# Nanobody design against cytosine deaminase from Jeotgalibaca dankookensis

Target sequence: MTNILIRNAHLKDEQPTTDIKISGSKIIEIGNNLVNDNDALEIDAEGNVVLPTFIESHIHPDKAFLEERKPNVSGTLAEALKNTAELKAKYTYDDVFSRAQRLIKWSIRNGTTIMRAIPDVDPFEETLGVRVLVDLREKYKDLLDMQICAFPQEGIVRHPEVYDMMEESIKMGADIVGGCPYSEDSIEDTKKHIEMVFCFGSKI

Starting nanobody (numbered sequentially along the chain): EVQLVESGGGLVQAGESLRLSCAASGSTISNDNVGWYRQPPGKQREGVAAIVARDIILYAESVKGRFAISKANAKNTVYLQMNSLRPEDTAVYYCKVTRDGVNYWGQGTQVTVSS

Predicted complex (target, then binder):
């Protein structure tokens, strides 16, 4: 939507700086001393490095910043799991939304434009994380492409209510389904878990 | 469009059995996900058993090996056979049918297990 002309960008090691002309969402010219003939916003890179944006392939915005509320004093996985379980029971839409939004804004400021967000789907937070992230994906769609991966953190076989929550998550707008077979109680249940995850994937 | 009526609850002693029924009316449920939930006194409703994806059967760990879910499509009815009942199984039991992401619930039936 905006035309941009970047001046004095360093694109490759040991090469001179160059200019970059952008029309809407596309780079249309790279070269020296480009003319601003389309009313572009000029940005002087001052010889700094200019890179393609970053991709965040694995992030949990629904769990963001929980340590600020209940620090992991021992630094152990066991304490981290205990603290997360206690906090999930108290999740509200506004709490999850504010923490996830803070993370998304921080990611955008640091150059991320593609993100795979992996909210938990379990008996504790139900589909709340998915619902929040669907809303945030719409809110920030002009700045960031977000894939939402519904993730059955606590298992599916051992928690019968989770199956329907996973289907609901797909209907709400989850793009990808994940699996957590390690959370099941037996090897047989792990196999059922994997089968169900493939079944969900066929519905996308 | 689906109405669900649970029956078969009551008072039993620990170790005894009960069979719950959930009769569906208004339309057939043969292709729906079906399940049983329970709400213990003062606690949140929790999943007990389900039949999903037409034939995958799921159980909560606390009831696995003691409870059995089944359905009779010809009778449009879902069952929960509850064996070796324990006082912690005391709850209101609800039938749920899920169709295209829409949940249909029954009114609930009380199960009380005394020591």
């Amino acid at each position: 939507m905006t035309n941009i002309l970047i001046r004095n960008a360093h694109l490759k090691d040991e090469q001179p700086t160059t200019d970059i002309k952008i029309s809407g969402s596309k780079i249309i010219e790279i070269g020296n001393n480009l003319v601003n003939d389309n009313d572009a916003l000029e940005i002087d890179a001052e010889g700094n490095v200019v890179l393609p944006t970053f991709i965040e392939s694995h992030i949990h915005p629904d769990k963001a910043f929980l340590e600020e509320r209940k620090p992991n004093v021992s630094g152990t996985l066991a304490e981290a799991l205990k603290n997360t379980a206690e906090l999930k029971a108290k999740y509200t839409y506004d709490d999850v939304f504010s923490r996830a939004q803070r993370l998304i804004k921080w990611s955008i400021r640091n150059g991320t434009t593609i993100m795979r967000a992996i909210p938990d789907v379990d008996p504790f937070e139900e589909t709340l994380g998915v619902r929040v992230l669907v809303d945030l994906r719409e809110k920030y769609k002009d700045l960031l492409d977000m894939q939402i991966c519904a993730f059955p953190q606590e298992g599916i076989v051992r928690h019968p209510e989770v199956y329907d929550m996973m289907e609901e998550s797909i209907k709400m707008g989850a793009d990808i389904v994940g699996g957590c077979p390690y959370s099941e109680d037996s090897i047989e249940d792990t196999k059922k878990h994997i089968e169900m995850v493939f079944c969900f994937g066929s519905k996308i | 469009e689906v109405q669900l009526v649970e029956s078969g609850g009551g008072l039993v002693q620990a170790g005894e059995s009960l069979r719950l029924s959930c009769a569906a009316s208004g339309s057939t449920i043969s292709n729906d996900n079906v399940g049983w939930y329970r709400q213990p006194p003062g606690k949140q409703r929790e999943g007990v058993a389900a039949i999903v994806a037409r034939d995958i059967i799921l159980y909560a760990e606390s009831v696995k090996g003691r409870f059995a879910i089944s359905k009779a499509n010809a009778k449009n009815t879902v069952y929960l056979q509850m064996n070796s009942l324990r006082p912690e199984d005391t709850a209101v039991y609800y039938c749920k049918v899920t169709r295209d992401g829409v949940n249909y619930w029954g009114q609930g039936t009380q199960v009380t297990v005394s020591s």

All structures and changes in binding described here were computed, and none was checked by experiment.

## Round 1: N33K

N33K was expected to be a weaker binder than the starting design. In the nanobody's CDR1, N33 had hydrogen-bonded to D164 and E167 on a target helix. Lysine would seem to suit these acids, but the variant could not be placed reliably, perhaps because the site needs a short side chain. The starting design remained the incumbent.

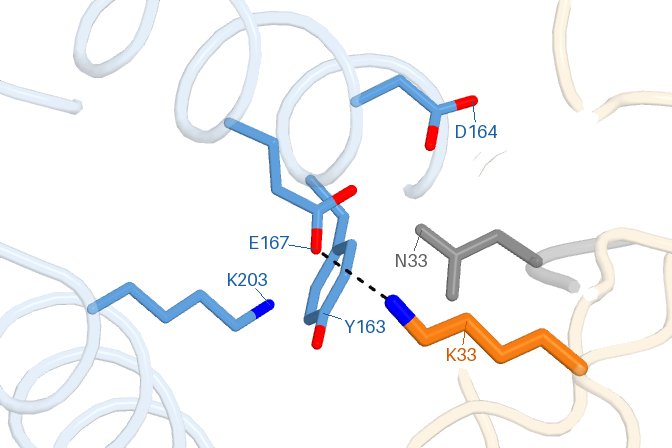
N33K near target Y163, D164 and E167, with the old side chain gray, the new one orange and target residues blue. Throughout, dashed lines are the polar contacts of just the one model drawn; the description keeps to bonds found in a majority of the models.

## Round 2: L58D

Predicted affinity was lower with L58D, and the replacement was dropped. The CDR2 leucine had rested against a nonpolar patch formed by target V157, P160 and M196. No dependable pose emerged with aspartate, which probably gave up that packing and put a charge where it would be poorly solvated.

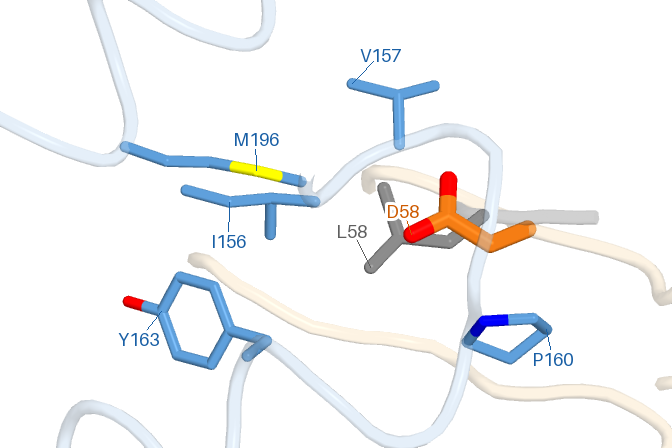
L58D beside target V157, P160 and M196.

## Round 3: A53M+R54K

A53M+R54K, both in CDR2, was computed to be favorable and became the incumbent. A53 had only grazed target Y163, whereas the longer, flexible methionine lay against Y163, E195, M196 and C199. Neither arginine nor lysine at binder position 54 made lasting contact.

Elsewhere, binder Y37 gained a hydrogen bond to target D164, and binder I56 gained packing against target K192 and E195. Binder N33 and T98 lost their hydrogen bonds to the target. The added nonpolar contact of M53 is a plausible explanation, but the two replacements were never tested separately.

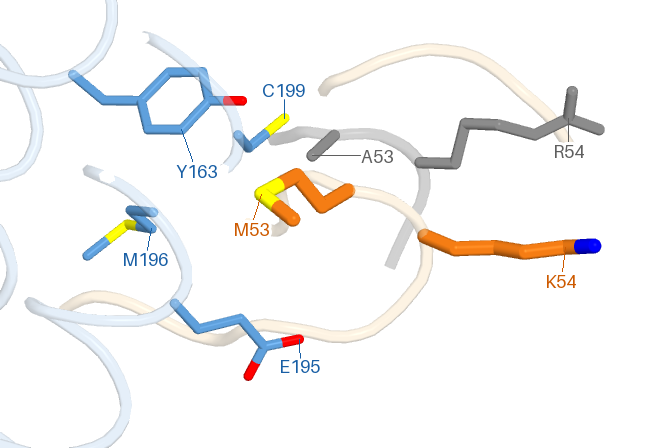
The A53M+R54K variant, with target Y163, E195, M196 and C199.

## Round 4: Y59R

With Y59R, predicted affinity was higher, and the replacement was carried forward. Tyrosine and arginine at this CDR2 position made the same backbone-to-backbone hydrogen bond with target V157. Meanwhile, the backbone of binder I57 lost its hydrogen bond to target K192. These contacts did not explain the gain.

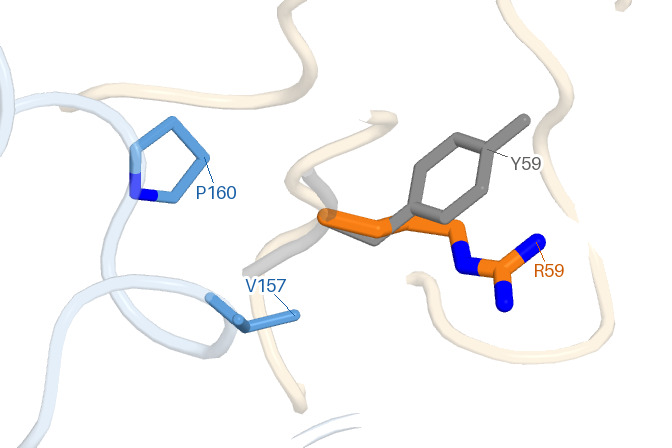
Y59R next to target V157 and P160.

## Round 5: N33Y

N33Y was computed to be strongly unfavorable and was discarded. In the incumbent, N33 only brushed target Y163 and E167, yet the tyrosine variant had no trustworthy pose. Together with the lysine result, this suggested little room for a larger side chain.

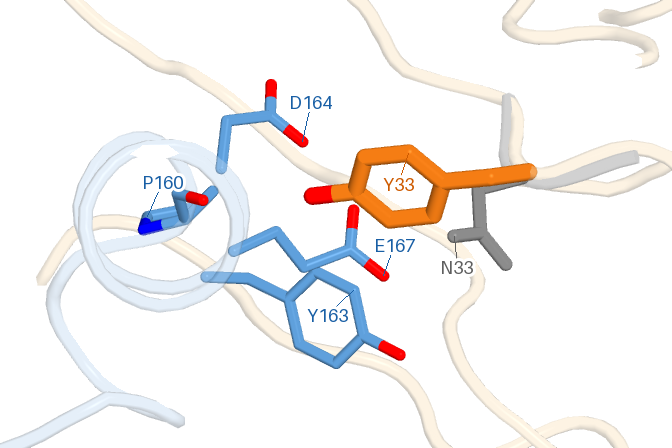
N33Y laid onto the earlier design's pose, near target Y163, D164 and E167.

## Round 6: N33R+L58F

The N33R+L58F variant was expected to be a much weaker binder, so the incumbent stayed. Binder N33 had lightly touched target Y163 and E167, while binder L58 had nestled among target V157, P160, Y163 and M196. The variant's position on the target was uncertain. Both replacements added bulk and either might have caused crowding, but this round could not separate them.

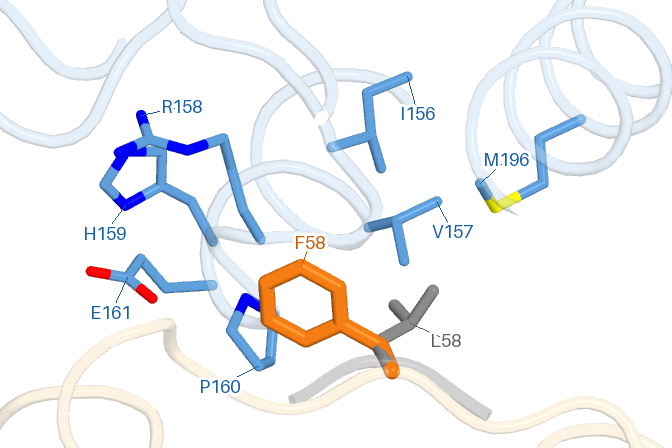
L58F from the double variant, laid onto the earlier design's pose near target V157, P160 and M196.

## Round 7: R59G

R59G left predicted affinity essentially unchanged, and R59 was retained. Glycine kept the main-chain hydrogen bond to target V157, and the backbone of binder I57 regained its bond to target K192. The arginine side chain thus seemed dispensable. The gain in round 4 may have come more from removing tyrosine than from adding a positive charge.

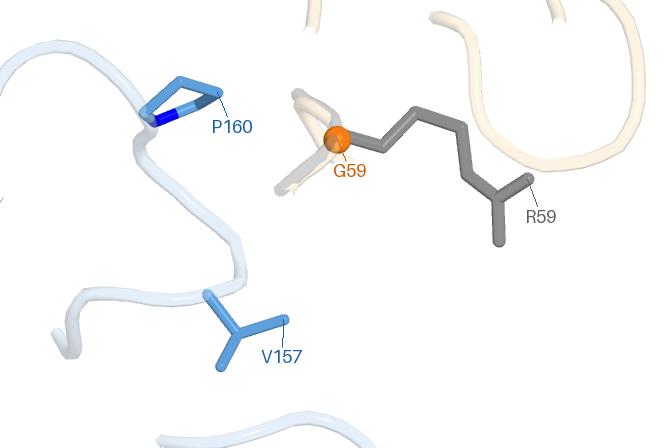
R59G next to target V157 and P160.

## Round 8: G101D

Predicted affinity was far lower with G101D, which was not kept. The backbone of this CDR3 glycine had hydrogen-bonded to target K171. Aspartate might have paired with that lysine, but no convincing complex was obtained. The loop may need glycine's conformational freedom, or nearby target E167 may have repelled the new charge.

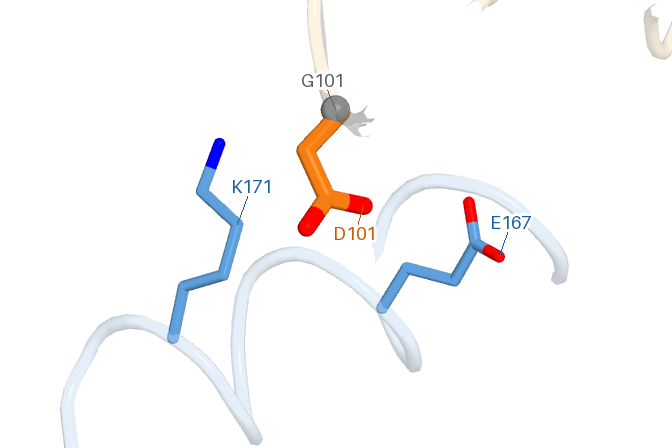
G101D laid onto the earlier design's pose, near target E167 and K171.

## Round 9: N103Y

N103Y was expected to be a stronger binder and became the incumbent. The CDR3 asparagine had made no persistent contact with the target. Tyrosine packed against target D164 and E168, and it hydrogen-bonded to E168 and the backbone of D164. The larger side chain apparently reached a part of the helix that asparagine could not.

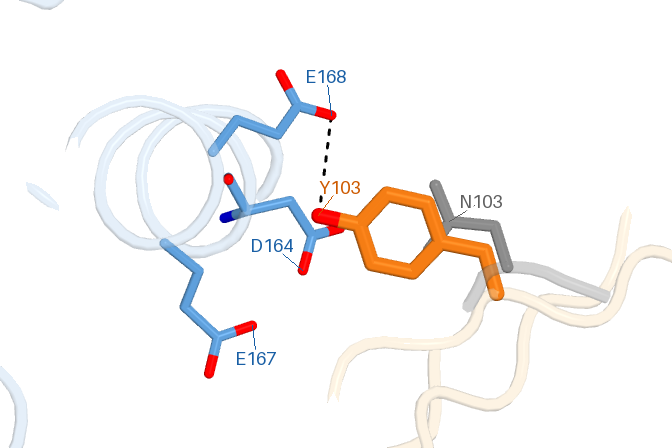
N103Y alongside target D164, E167 and E168.

## Round 10: L58F

On its own, L58F was computed to be highly unfavorable, and leucine stayed. The packing against target V157, P160, Y163 and M196 gave way to an unresolved pose. Phenylalanine is also hydrophobic, so its size and rigid, flat shape were the likely problem. This replacement could have accounted for the loss in round 6, leaving the effect of N33R unknown.

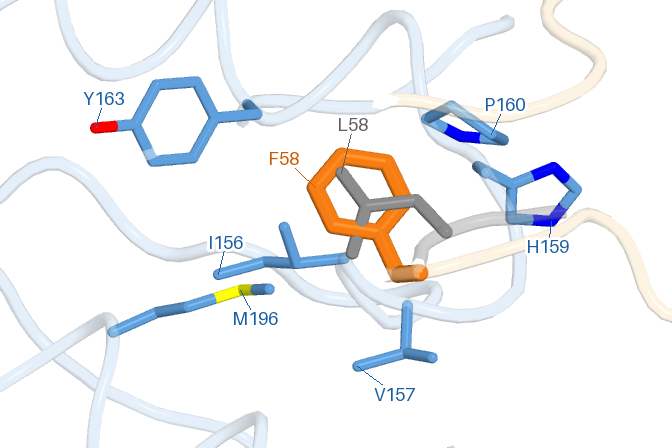
L58F among target V157, P160, Y163 and M196.

## Round 11: T98D

The T98D variant had much lower predicted affinity and was set aside. In CDR3, T98 had been in marginal contact with target D164 and E167. With aspartate, the nanobody could not be positioned with confidence. Repulsion from those two carboxylates was a reasonable explanation.

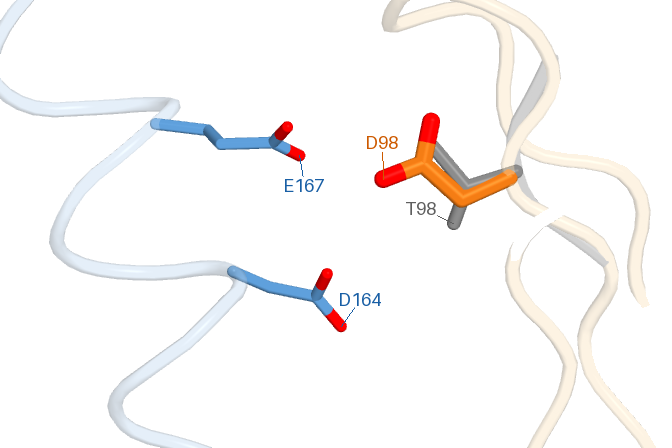
T98D laid onto the earlier design's pose, near target D164 and E167.

## Round 12: A50F

A50F was computed to be roughly neutral and was not adopted. The CDR2 alanine had just reached target P160, while phenylalanine covered P160, E161 and D164. However, binder Y103 lost both its packing and its hydrogen bond with target E168. The contact gained in one place may have been offset by that lost in the other.

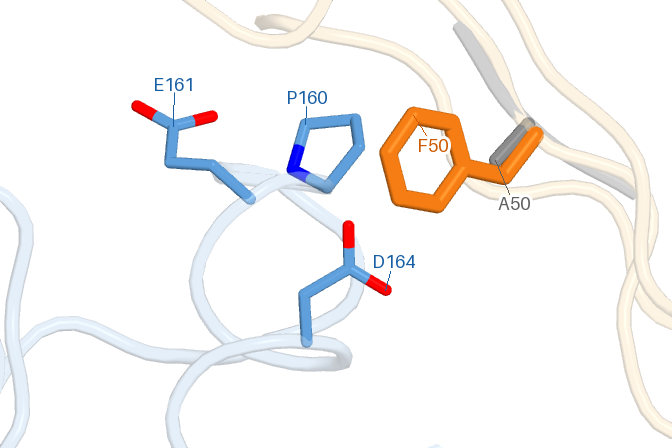
A50F beside target P160, E161 and D164.

## Round 13: Y103F

Predicted affinity was about the same with Y103F, and the incumbent kept its tyrosine. Lacking the hydroxyl, phenylalanine made neither hydrogen bond but still lay against target D164 and E168. This suggested that the ring's packing supplied most of the benefit seen in round 9.

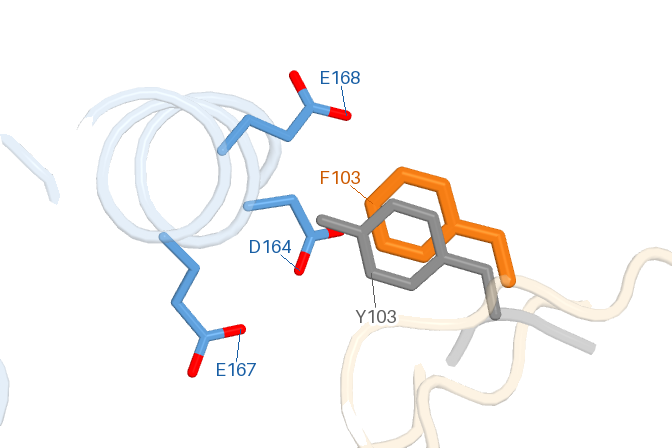
Y103F alongside target D164, E167 and E168.

## Round 14: L58A+Y103N

L58A+Y103N was expected to be a far weaker binder, and neither replacement was kept. Alanine still touched target V157 and P160 but no longer reached Y163 or M196. Asparagine gave up the tyrosine's contacts with target D164 and E168. Binder N33 and T98 recovered their original hydrogen bonds, while binder Y37 and G101 lost theirs to target D164 and K171, respectively.

Y103N undid round 9, but this loss was larger than that gain. An underfilled site at binder position 58 therefore probably contributed too, although L58A was not tested alone.

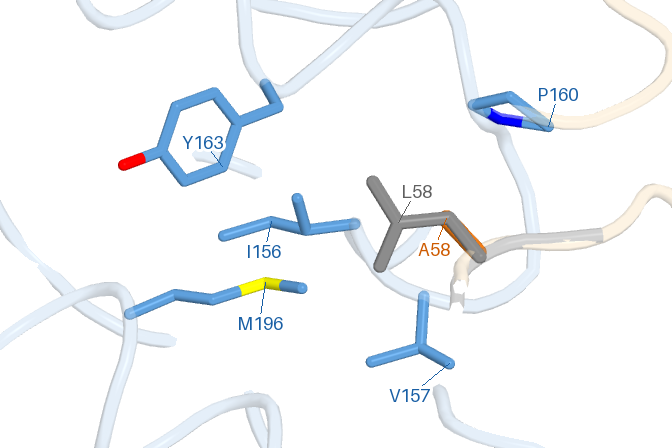
L58A from the double variant, among target V157, P160, Y163 and M196.

## Round 15: L58Y

With L58Y, predicted affinity was much lower, and the incumbent stood. Leucine had fitted against target V157, P160, Y163 and M196, whereas tyrosine yielded no credible pose. As with phenylalanine, the ring was probably too bulky, and its hydroxyl added polarity to a largely nonpolar site.

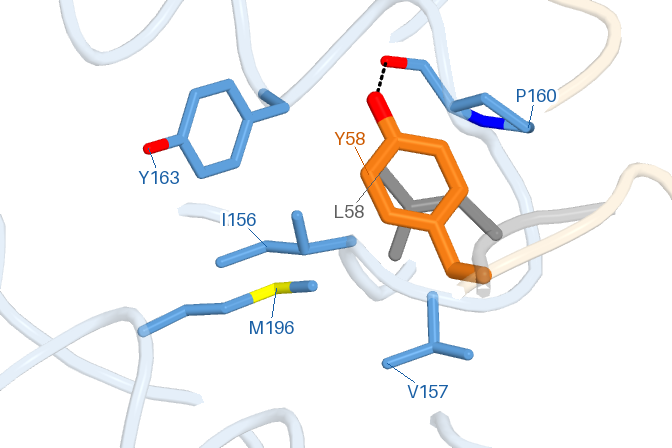
L58Y among target V157, P160, Y163 and M196.

## Final design

The best design was the incumbent from round 9, carrying A53M+R54K+Y59R+N103Y. Its predicted affinity was far higher than that of the starting nanobody, although the modelled interface was only moderately certain.

Final sequence: EVQLVESGGGLVQAGESLRLSCAASGSTISNDNVGWYRQPPGKQREGVAAIVMKDIILRAESVKGRFAISKANAKNTVYLQMNSLRPEDTAVYYCKVTRDGVYYWGQGTQVTVSS

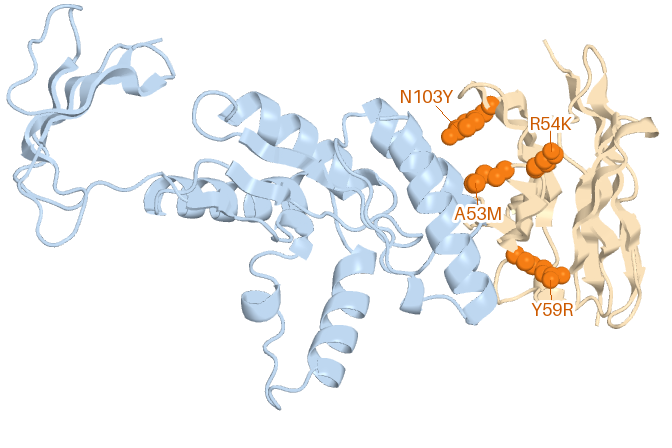
The whole final complex, with the target pale blue, the binder pale orange and side chains that differ from the start as orange spheres.

## What the target wants from a binder

The predictions favored close nonpolar packing from CDR2. Binder L58 fitted target V157, P160, Y163 and M196, and every variant that changed it lost predicted affinity. Binder V52, M53 and I56 extended the packing across target Y163, K192, E195, M196 and C199. Binder position 59 contributed a backbone hydrogen bond to target V157, with arginine or glycine preferred to tyrosine.

Along the acidic target helix, the models favored an aromatic ring at binder position 103, with or without a hydroxyl. Binder K96 formed a salt bridge with target D164, binder Y37 hydrogen-bonded to the same residue, and the backbones of binder G47 and G101 bonded to target E161 and K171, respectively. Of these four, only G101 was varied. The closeness of binder E61 to the like-charged target D185 also went untested.

The predictions argued against larger side chains at binder position 33, aromatic, acidic or probably very small ones at 58, and aspartate at 98 or 101. Extra bulk at binder position 50 brought more contact but no computed benefit.